Client: A phenylalanine on one of the target's strands lies against both a helix and a strand of my 77-residue minibinder. The target is a universal stress protein from a Desulfurococcaceae archaeon.

Target sequence: MSYYPEPTYIVSYLFRRILIPVDGSAMSYKALEVGLDFASRYGSKIKVLVVEDPSIPDVNEVKKRVTEISSKRGISIEVKVKKPNYPDTSVATAVVEELFEEHYDLVILTARGRTLNPDLVMGSIALSVIINSNTSIFLIR

Starting binder: QLEELLELIEREADEAIRNPGGLQTYEDEDFRITRRIIEQEEDDGSSRFILILDIDPLPDDDFDVIFIFPFRVRRRR

Predicted starting complex, target first:
């Protein structure tokens, strides 16, 4: 059996367009900082996705904090807000829908919340992305 | 520290794609990296591969990272 990678990747193209879901948690803001490091190194275009979720107390505060973080780095980013169509969709579905609406090379995700199974929480969005798209995942825990 | 991590990810991803059966663990003073490759058969009979890099900084005073990179290989011509 012979294996040769397809010449469809160049490392700099792995990180050209990056999606970062942010929910107001400290870890999600850390994910944004990581994304800004990609932008500094590769010139990556960053889009922050704020998914409205009953657990997020103030979407406008999240947007403000995101803008503060990016401005301190001198990096321009785009912020998009999505409202899931509850109960039919979830945060994971909203992320996957965004990946179909635009092209992204990487999605930066975090472990979030506490559950009886932390691996399940960390895996739900990532699993959905793996199943439904070819977008790479940078998971911070 | 993060720039060092990104350089390692670039190198380990490139190495894993070129030599999928190669060394599964890398370690230096700053990082321990465990790699795993999962083959997923697609509907058309072709294969999609998923590279998983589990990255632990050393000493453990920073975040851990899992990098998941789907790729495919073409058959030799």

Consultant: That is the target's Phe138. Your first helix covers it and nearby helical residues, while your fourth strand pairs with the target's backbone at Ile137, Leu139 and Arg141. Every structure and outcome here is computed, with nothing measured. Each step is compared with the current lead, initially your starting binder.

Client: Take Ile50Leu, Phe67Tyr and Pro70Phe. Ile50 grazes target Ile130, Phe67 rests on target Leu106 and Ser136, and Pro70 on target Asn134 and Thr135. Would you expect a looser hold?

Consultant: Yes, it is predicted to loosen. No reliable bound arrangement emerges. A buried hydroxyl at 67 or extra bulk at 70 could be responsible, but neither is tested alone.

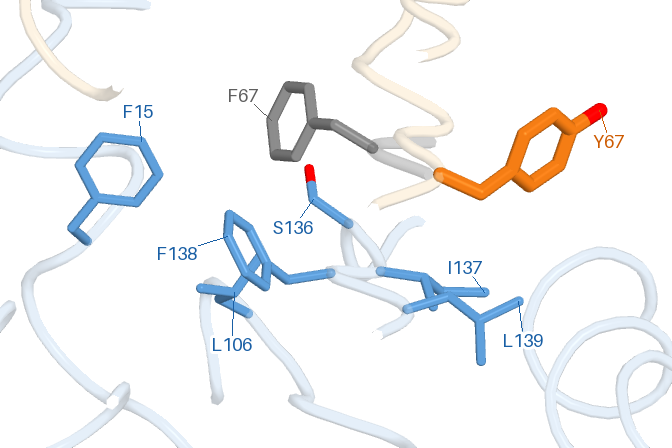
Phe67Tyr, overlaid on the earlier pose near target Leu106, Ser136 and Phe138, with the old side chain gray, the new orange and target residues blue. Only one of the repeated predictions is pictured each time, with dashes for its possible hydrogen bonds; the text follows the consensus of the predictions, so the two can differ.

Client: Before I order Pro70Gln, Arg72Tyr and Arg74Met, do they hurt? Pro70 meets target Asn134 and Thr135, Arg72 brushes target Pro5 and Glu6, and Arg74 lies against that glutamate.

Consultant: No, they are essentially neutral in the prediction. Gln70 hydrogen-bonds to the target's Thr135 and Ser136, Tyr72 skims its Tyr9, and Met74 finds no lasting partner. Gains and losses may cancel.

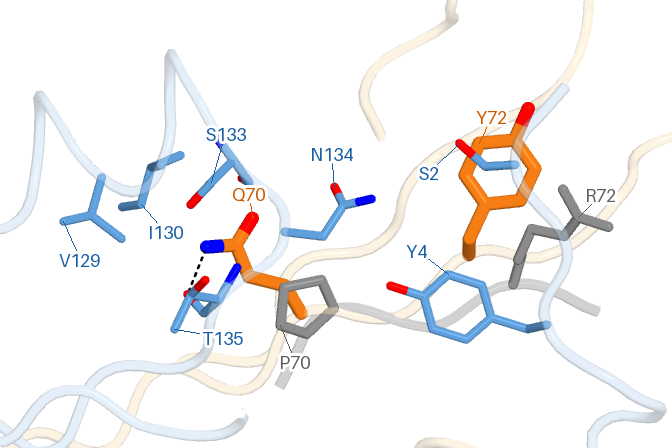
Pro70Gln and Arg72Tyr, with target Tyr4, Asn134 and Thr135.

Client: Arg48 hydrogen-bonds to the target's Asn134 and its backbone at Ile130 and Ser133. Say whether Arg48Phe hurts or helps.

Consultant: Neither, as modelled. The ring cannot make those bonds and only grazes Asn134, so they seem dispensable, though a new contact between binder Phe71 and target Tyr9 may compensate.

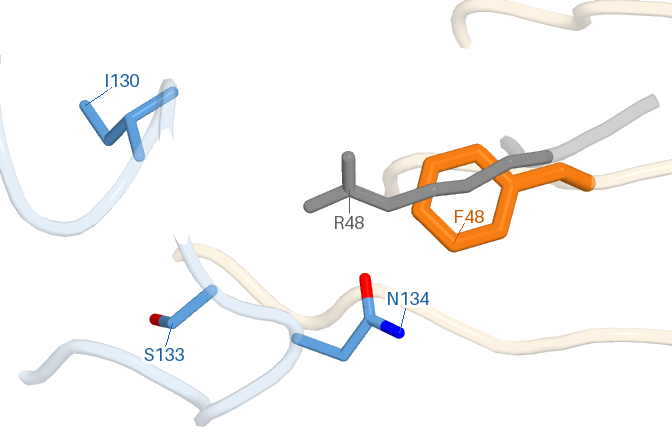
Arg48Phe beside target Ile130, Ser133 and Asn134.

Client: Would Glu39His, Ile50Leu and Asp62Asn loosen the hold? Of the old residues, only Ile50 reaches the target, lightly, at Ile130.

Consultant: Yes, the predicted hold loosens. Leu50 still grazes Ile130, Asn62 brushes target Arg141, and His39 has no steady partner. These contacts don't explain the loss.

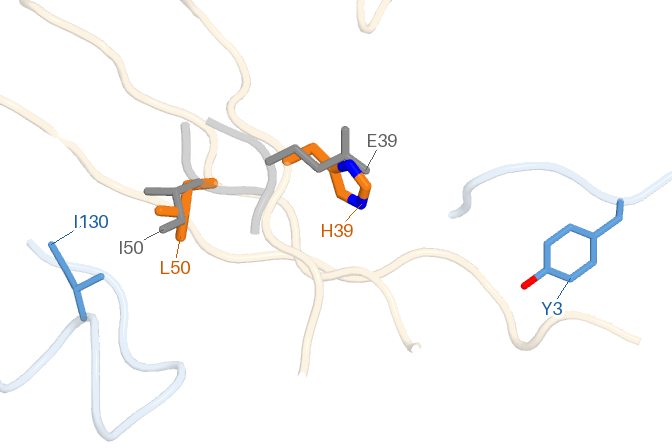
Ile50Leu and Glu39His, with target Tyr3 and Ile130.

Client: Leu2, at the start of my helix, leans on target Asp37. Before I order Leu2Met, does it hurt?

Consultant: No, predicted binding improves greatly, and this becomes the current lead. Met2 keeps Asp37 and adds target Val34. Its longer, flexible chain probably reaches nonpolar surface that the branched leucine misses.

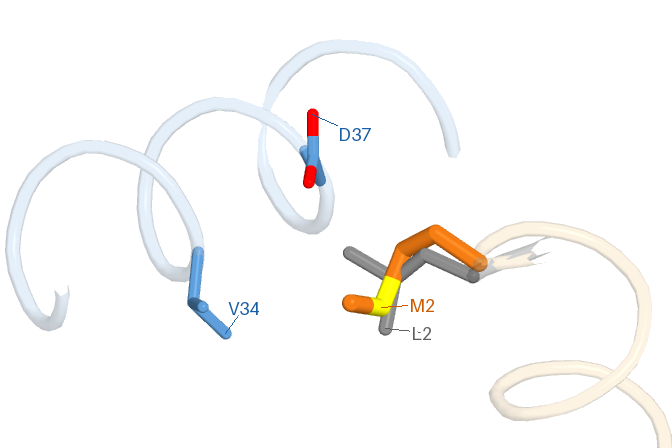
Leu2Met next to target Val34 and Asp37.

Client: Ile9, also in the helix, sits against target Phe138. Does Ile9Trp hurt or help?

Consultant: It hurts predicted binding badly. No trustworthy complex forms, which suggests too little room over Phe138 for a double ring.

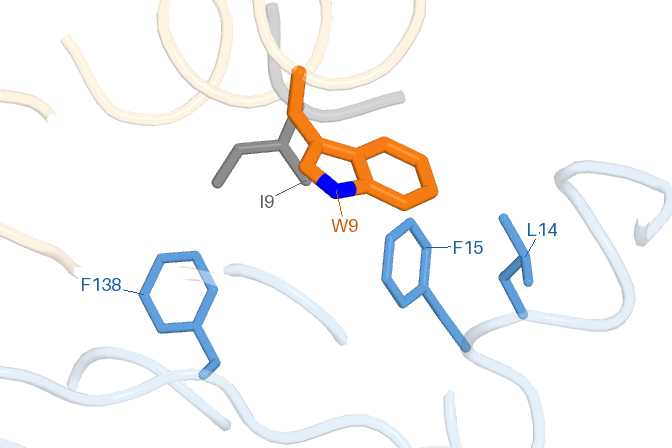
Ile9Trp among target Leu14, Phe15 and Phe138.

Client: Would you expect Asp14Glu to weaken the grip? My Asp14 touches target Val11.

Consultant: No, the computed grip is about unchanged. Glu14 also touches Val11, and an extra methylene seems to offer little. Binder Arg74 loses a salt bridge to target Glu6 without evident cost.

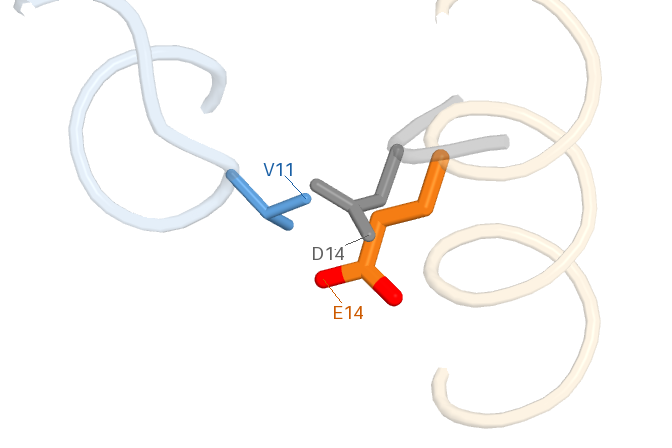
Asp14Glu beside target Val11.

Client: Ile66 pairs with the backbone of target Leu139 and contacts both it and Arg141. Arg76 hydrogen-bonds to target Tyr4. Before Ile66Phe and Arg76Asn go on the order sheet, do they hurt?

Consultant: Yes, predicted binding suffers. Phe66 keeps its contacts and adds target Val121, while Asn76 scarcely reaches Tyr4. Other replacements may suit these positions, but here crowding at 66 or the lost bond could be the cause.

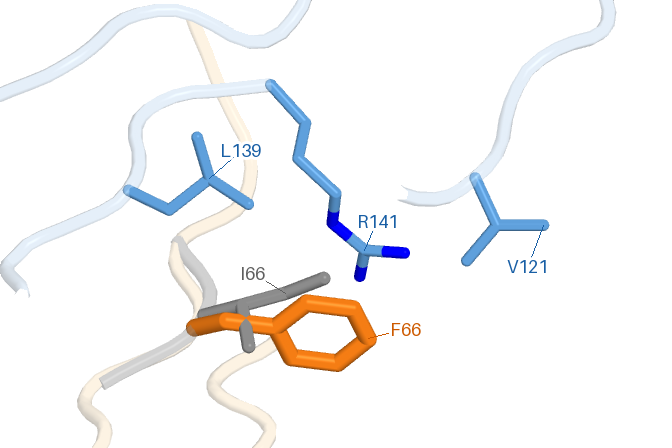
Ile66Phe near target Val121, Leu139 and Arg141.

Client: Glu3 skims target Arg41, and Leu6 lies on target Phe38 and Arg41. Say whether Glu3Pro with Leu6Phe hurts or helps.

Consultant: The pair helps in the prediction and joins the current lead. Pro3 still only skims Arg41, but Phe6 spans the target's Asp37, Phe38, Arg41 and Tyr42, and binder Leu5 now meets Phe138. A ring plausibly fills this aromatic patch better, though proline, often comfortable in a helix's first turn, may contribute.

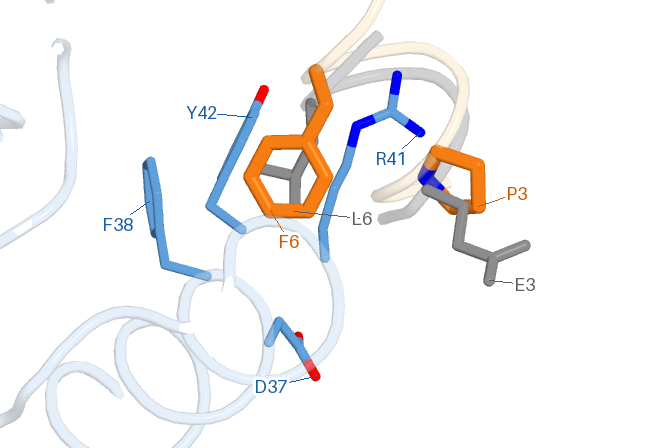
Leu6Phe and Glu3Pro, with target Asp37, Phe38, Arg41 and Tyr42.

Client: My Phe67 now rests on target Phe15. Would Phe67Ile loosen the hold?

Consultant: Yes, the predicted loss is large. Ile67 meets target Phe138 instead, and binder Leu5 and Ile9 lose their contacts with Phe138 and Phe15 respectively. The phenyl ring apparently fills a space that supports the helix's packing too.

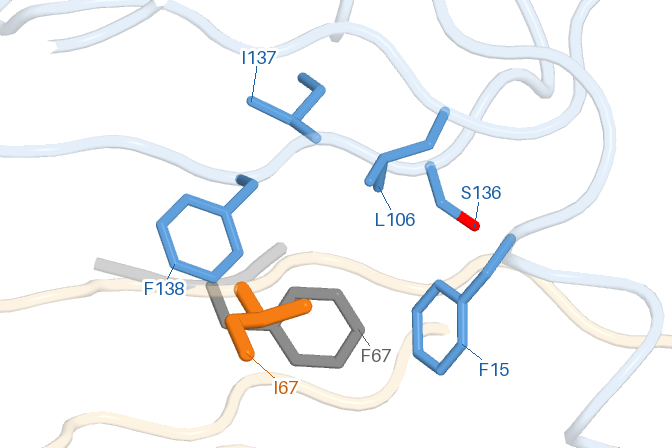
Phe67Ile near target Phe15, Leu106 and Phe138.

Client: Pro70 covers target Asn134, Thr135 and Ser136, while Arg76 brushes target Met1 and Tyr4. Before I order Pro70Ser and Arg76Lys, is there harm?

Consultant: Yes, modelled binding suffers. Ser70 has just a backbone hydrogen bond to Ser136, and Lys76 grazes target Ser2 and Tyr4. Lost packing at 70 may matter, since glutamine retained some in a neutral step, but the swaps aren't separated.

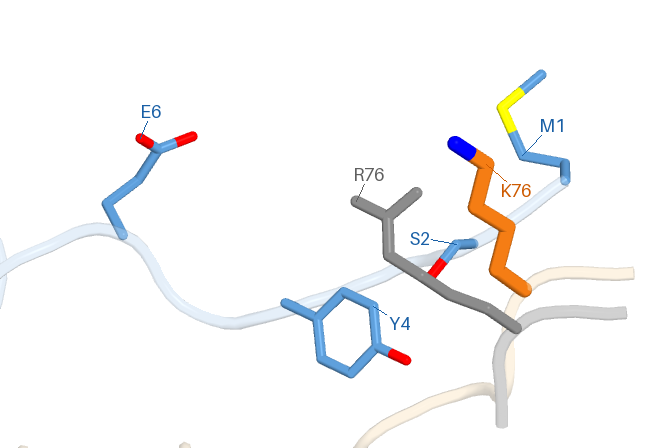
Arg76Lys near target Met1, Ser2 and Tyr4.

Client: Do Glu7Asp, Ala13Val and Ile66Val hurt or help? Glu7 now only grazes target Arg41, Ala13 has no steady partner, and Ile66 lies along target Leu139 and Arg141.

Consultant: They help, by prediction, and all enter the current lead. Asp7 forms a salt bridge with Arg41, Val13 brushes target Leu14, and Val66 preserves both packing and backbone pairing. The bridge is a plausible reason, but no swap can claim the credit alone.

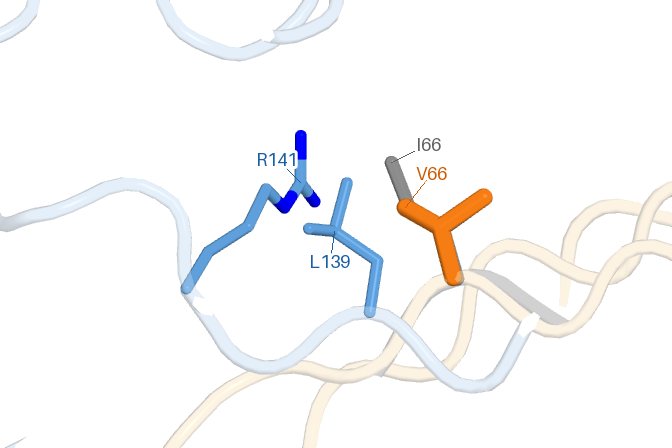
Ile66Val against target Leu139 and Arg141.

Client: Ile9 contacts target Phe138, Phe63 covers target Lys30, Val34 and Ile140, and Phe69 touches target Leu14. Would you expect Ile9Phe, Phe63Met and Phe69Glu to loosen things?

Consultant: Yes, the predicted hold loosens sharply. Phe9 shifts to target Phe15, Met63 loses Val34, and Glu69 trades Leu14 for a hydrogen bond to target Ser136. Charge in a greasy patch and another ring at 9 are both suspects.

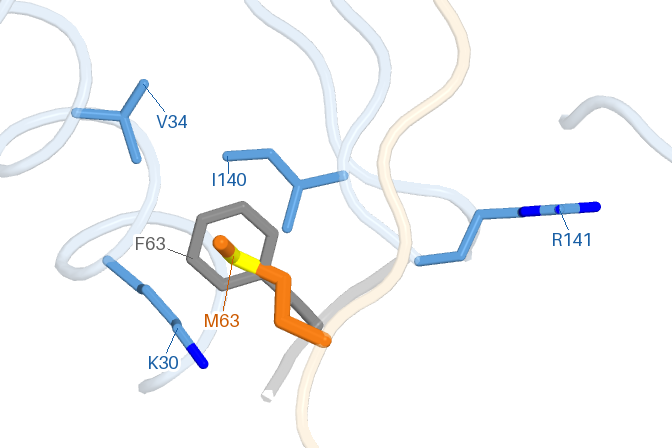
Phe63Met near target Lys30, Val34 and Ile140.

Client: Phe63 has those same partners, and Arg76 rests on target Tyr4. Before I order Phe63Leu and Arg76Glu, do they hurt?

Consultant: No, they are predicted to be roughly neutral. Leu63 keeps Lys30 and Ile140 but drops Val34. Glu76 hydrogen-bonds to target Ser2, and binder Arg74 to Tyr4. Either the ring at 63 is optional or these bonds offset its loss.

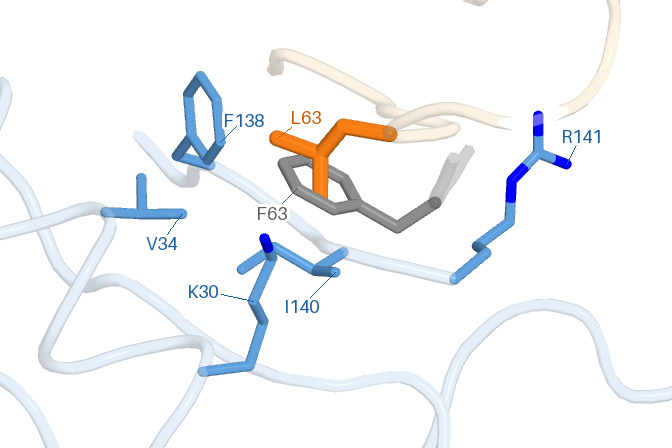
Phe63Leu among target Lys30, Val34 and Ile140.

Client: Glu10 touches target Val11, bridges to Arg41 and hydrogen-bonds to Tyr42. Val65 meets target Phe138, and Ile68 packs against target Ile130 and Ile137, pairing with the latter's backbone. Say whether Glu10Trp, Val65Thr and Ile68Lys hurt or help.

Consultant: They hurt severely in the prediction, leaving no credible pose. The set removes an acid from beside Arg41 and puts a hydroxyl and a charge against nonpolar surface. Any of these could be responsible.

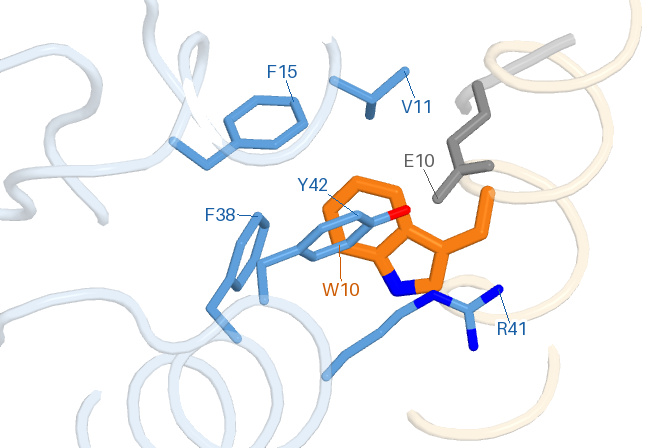
Glu10Trp near target Val11, Arg41 and Tyr42.

Client: Would Phe63Tyr and Arg76Trp loosen the hold? Again, Phe63 covers target Lys30, Val34 and Ile140, and Arg76 meets target Tyr4.

Consultant: No, the expected hold stays about the same. Tyr63 keeps those partners, so a hydroxyl seems to fit. Trp76 makes no lasting contact, suggesting that the tail contributes little.

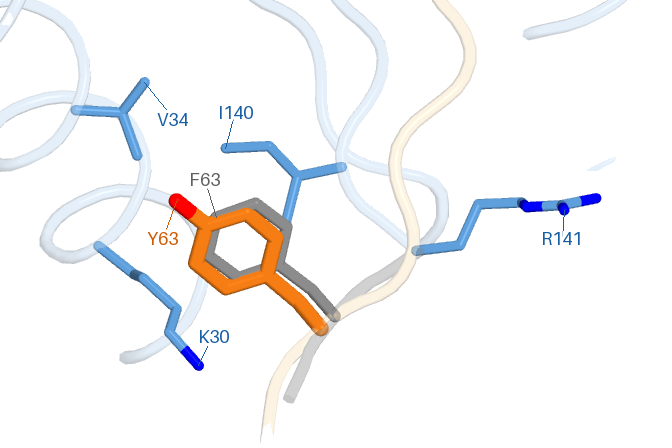
Phe63Tyr beside target Lys30, Val34 and Ile140.

Client: Ile17 lies on target Tyr9, and Arg72 grazes target Asn134. Before I order Ile17Phe and Arg72Phe, does binding suffer?

Consultant: No, the computed effect is essentially neutral. Phe17 loses Tyr9, and Phe72 only brushes target Glu6 and Asn134. Both positions appear peripheral.

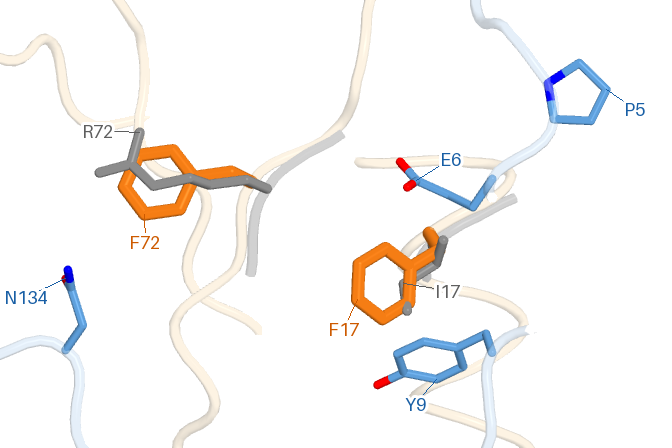
Ile17Phe and Arg72Phe, with target Glu6, Tyr9 and Asn134.

Client: Which design is best overall?

Consultant: The current lead, carrying Leu2Met, Glu3Pro, Leu6Phe, Glu7Asp, Ala13Val and Ile66Val. It is predicted to bind far better than the start, with a confidently modelled interface, although Met2 now retains only its contact with target Asp37.

Final binder: QMPELFDLIEREVDEAIRNPGGLQTYEDEDFRITRRIIEQEEDDGSSRFILILDIDPLPDDDFDVVFIFPFRVRRRR

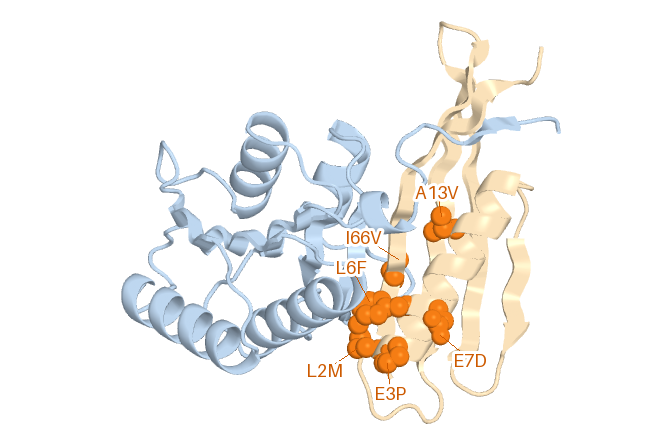
The final complex, with the target pale blue, the binder pale orange and side chains differing from the start as orange spheres.

Client: So what does this target want?

Consultant: The predictions favor a helix and a paired strand sharing a nonpolar patch. On the binder's helix, that means methionine at 2, a compact isoleucine at 9 over target Phe138, and probably phenylalanine at 6 against target Phe38 and Tyr42, with acids at 7 and 10 facing Arg41. On the strand, keep backbone pairing at 64, 66 and 68 and phenylalanine at 67. Grouped swaps also suggest keeping Val65, Val66, Ile68, Phe69 and Pro70. Positions 48, 63, 72 and 76 look more forgiving.

Avoid tryptophan at 9 and isoleucine at 67, each predicted to be very costly alone. With less certainty, avoid large rings at 10, 66 or 70, and polar or charged side chains at 65, 68 or 69.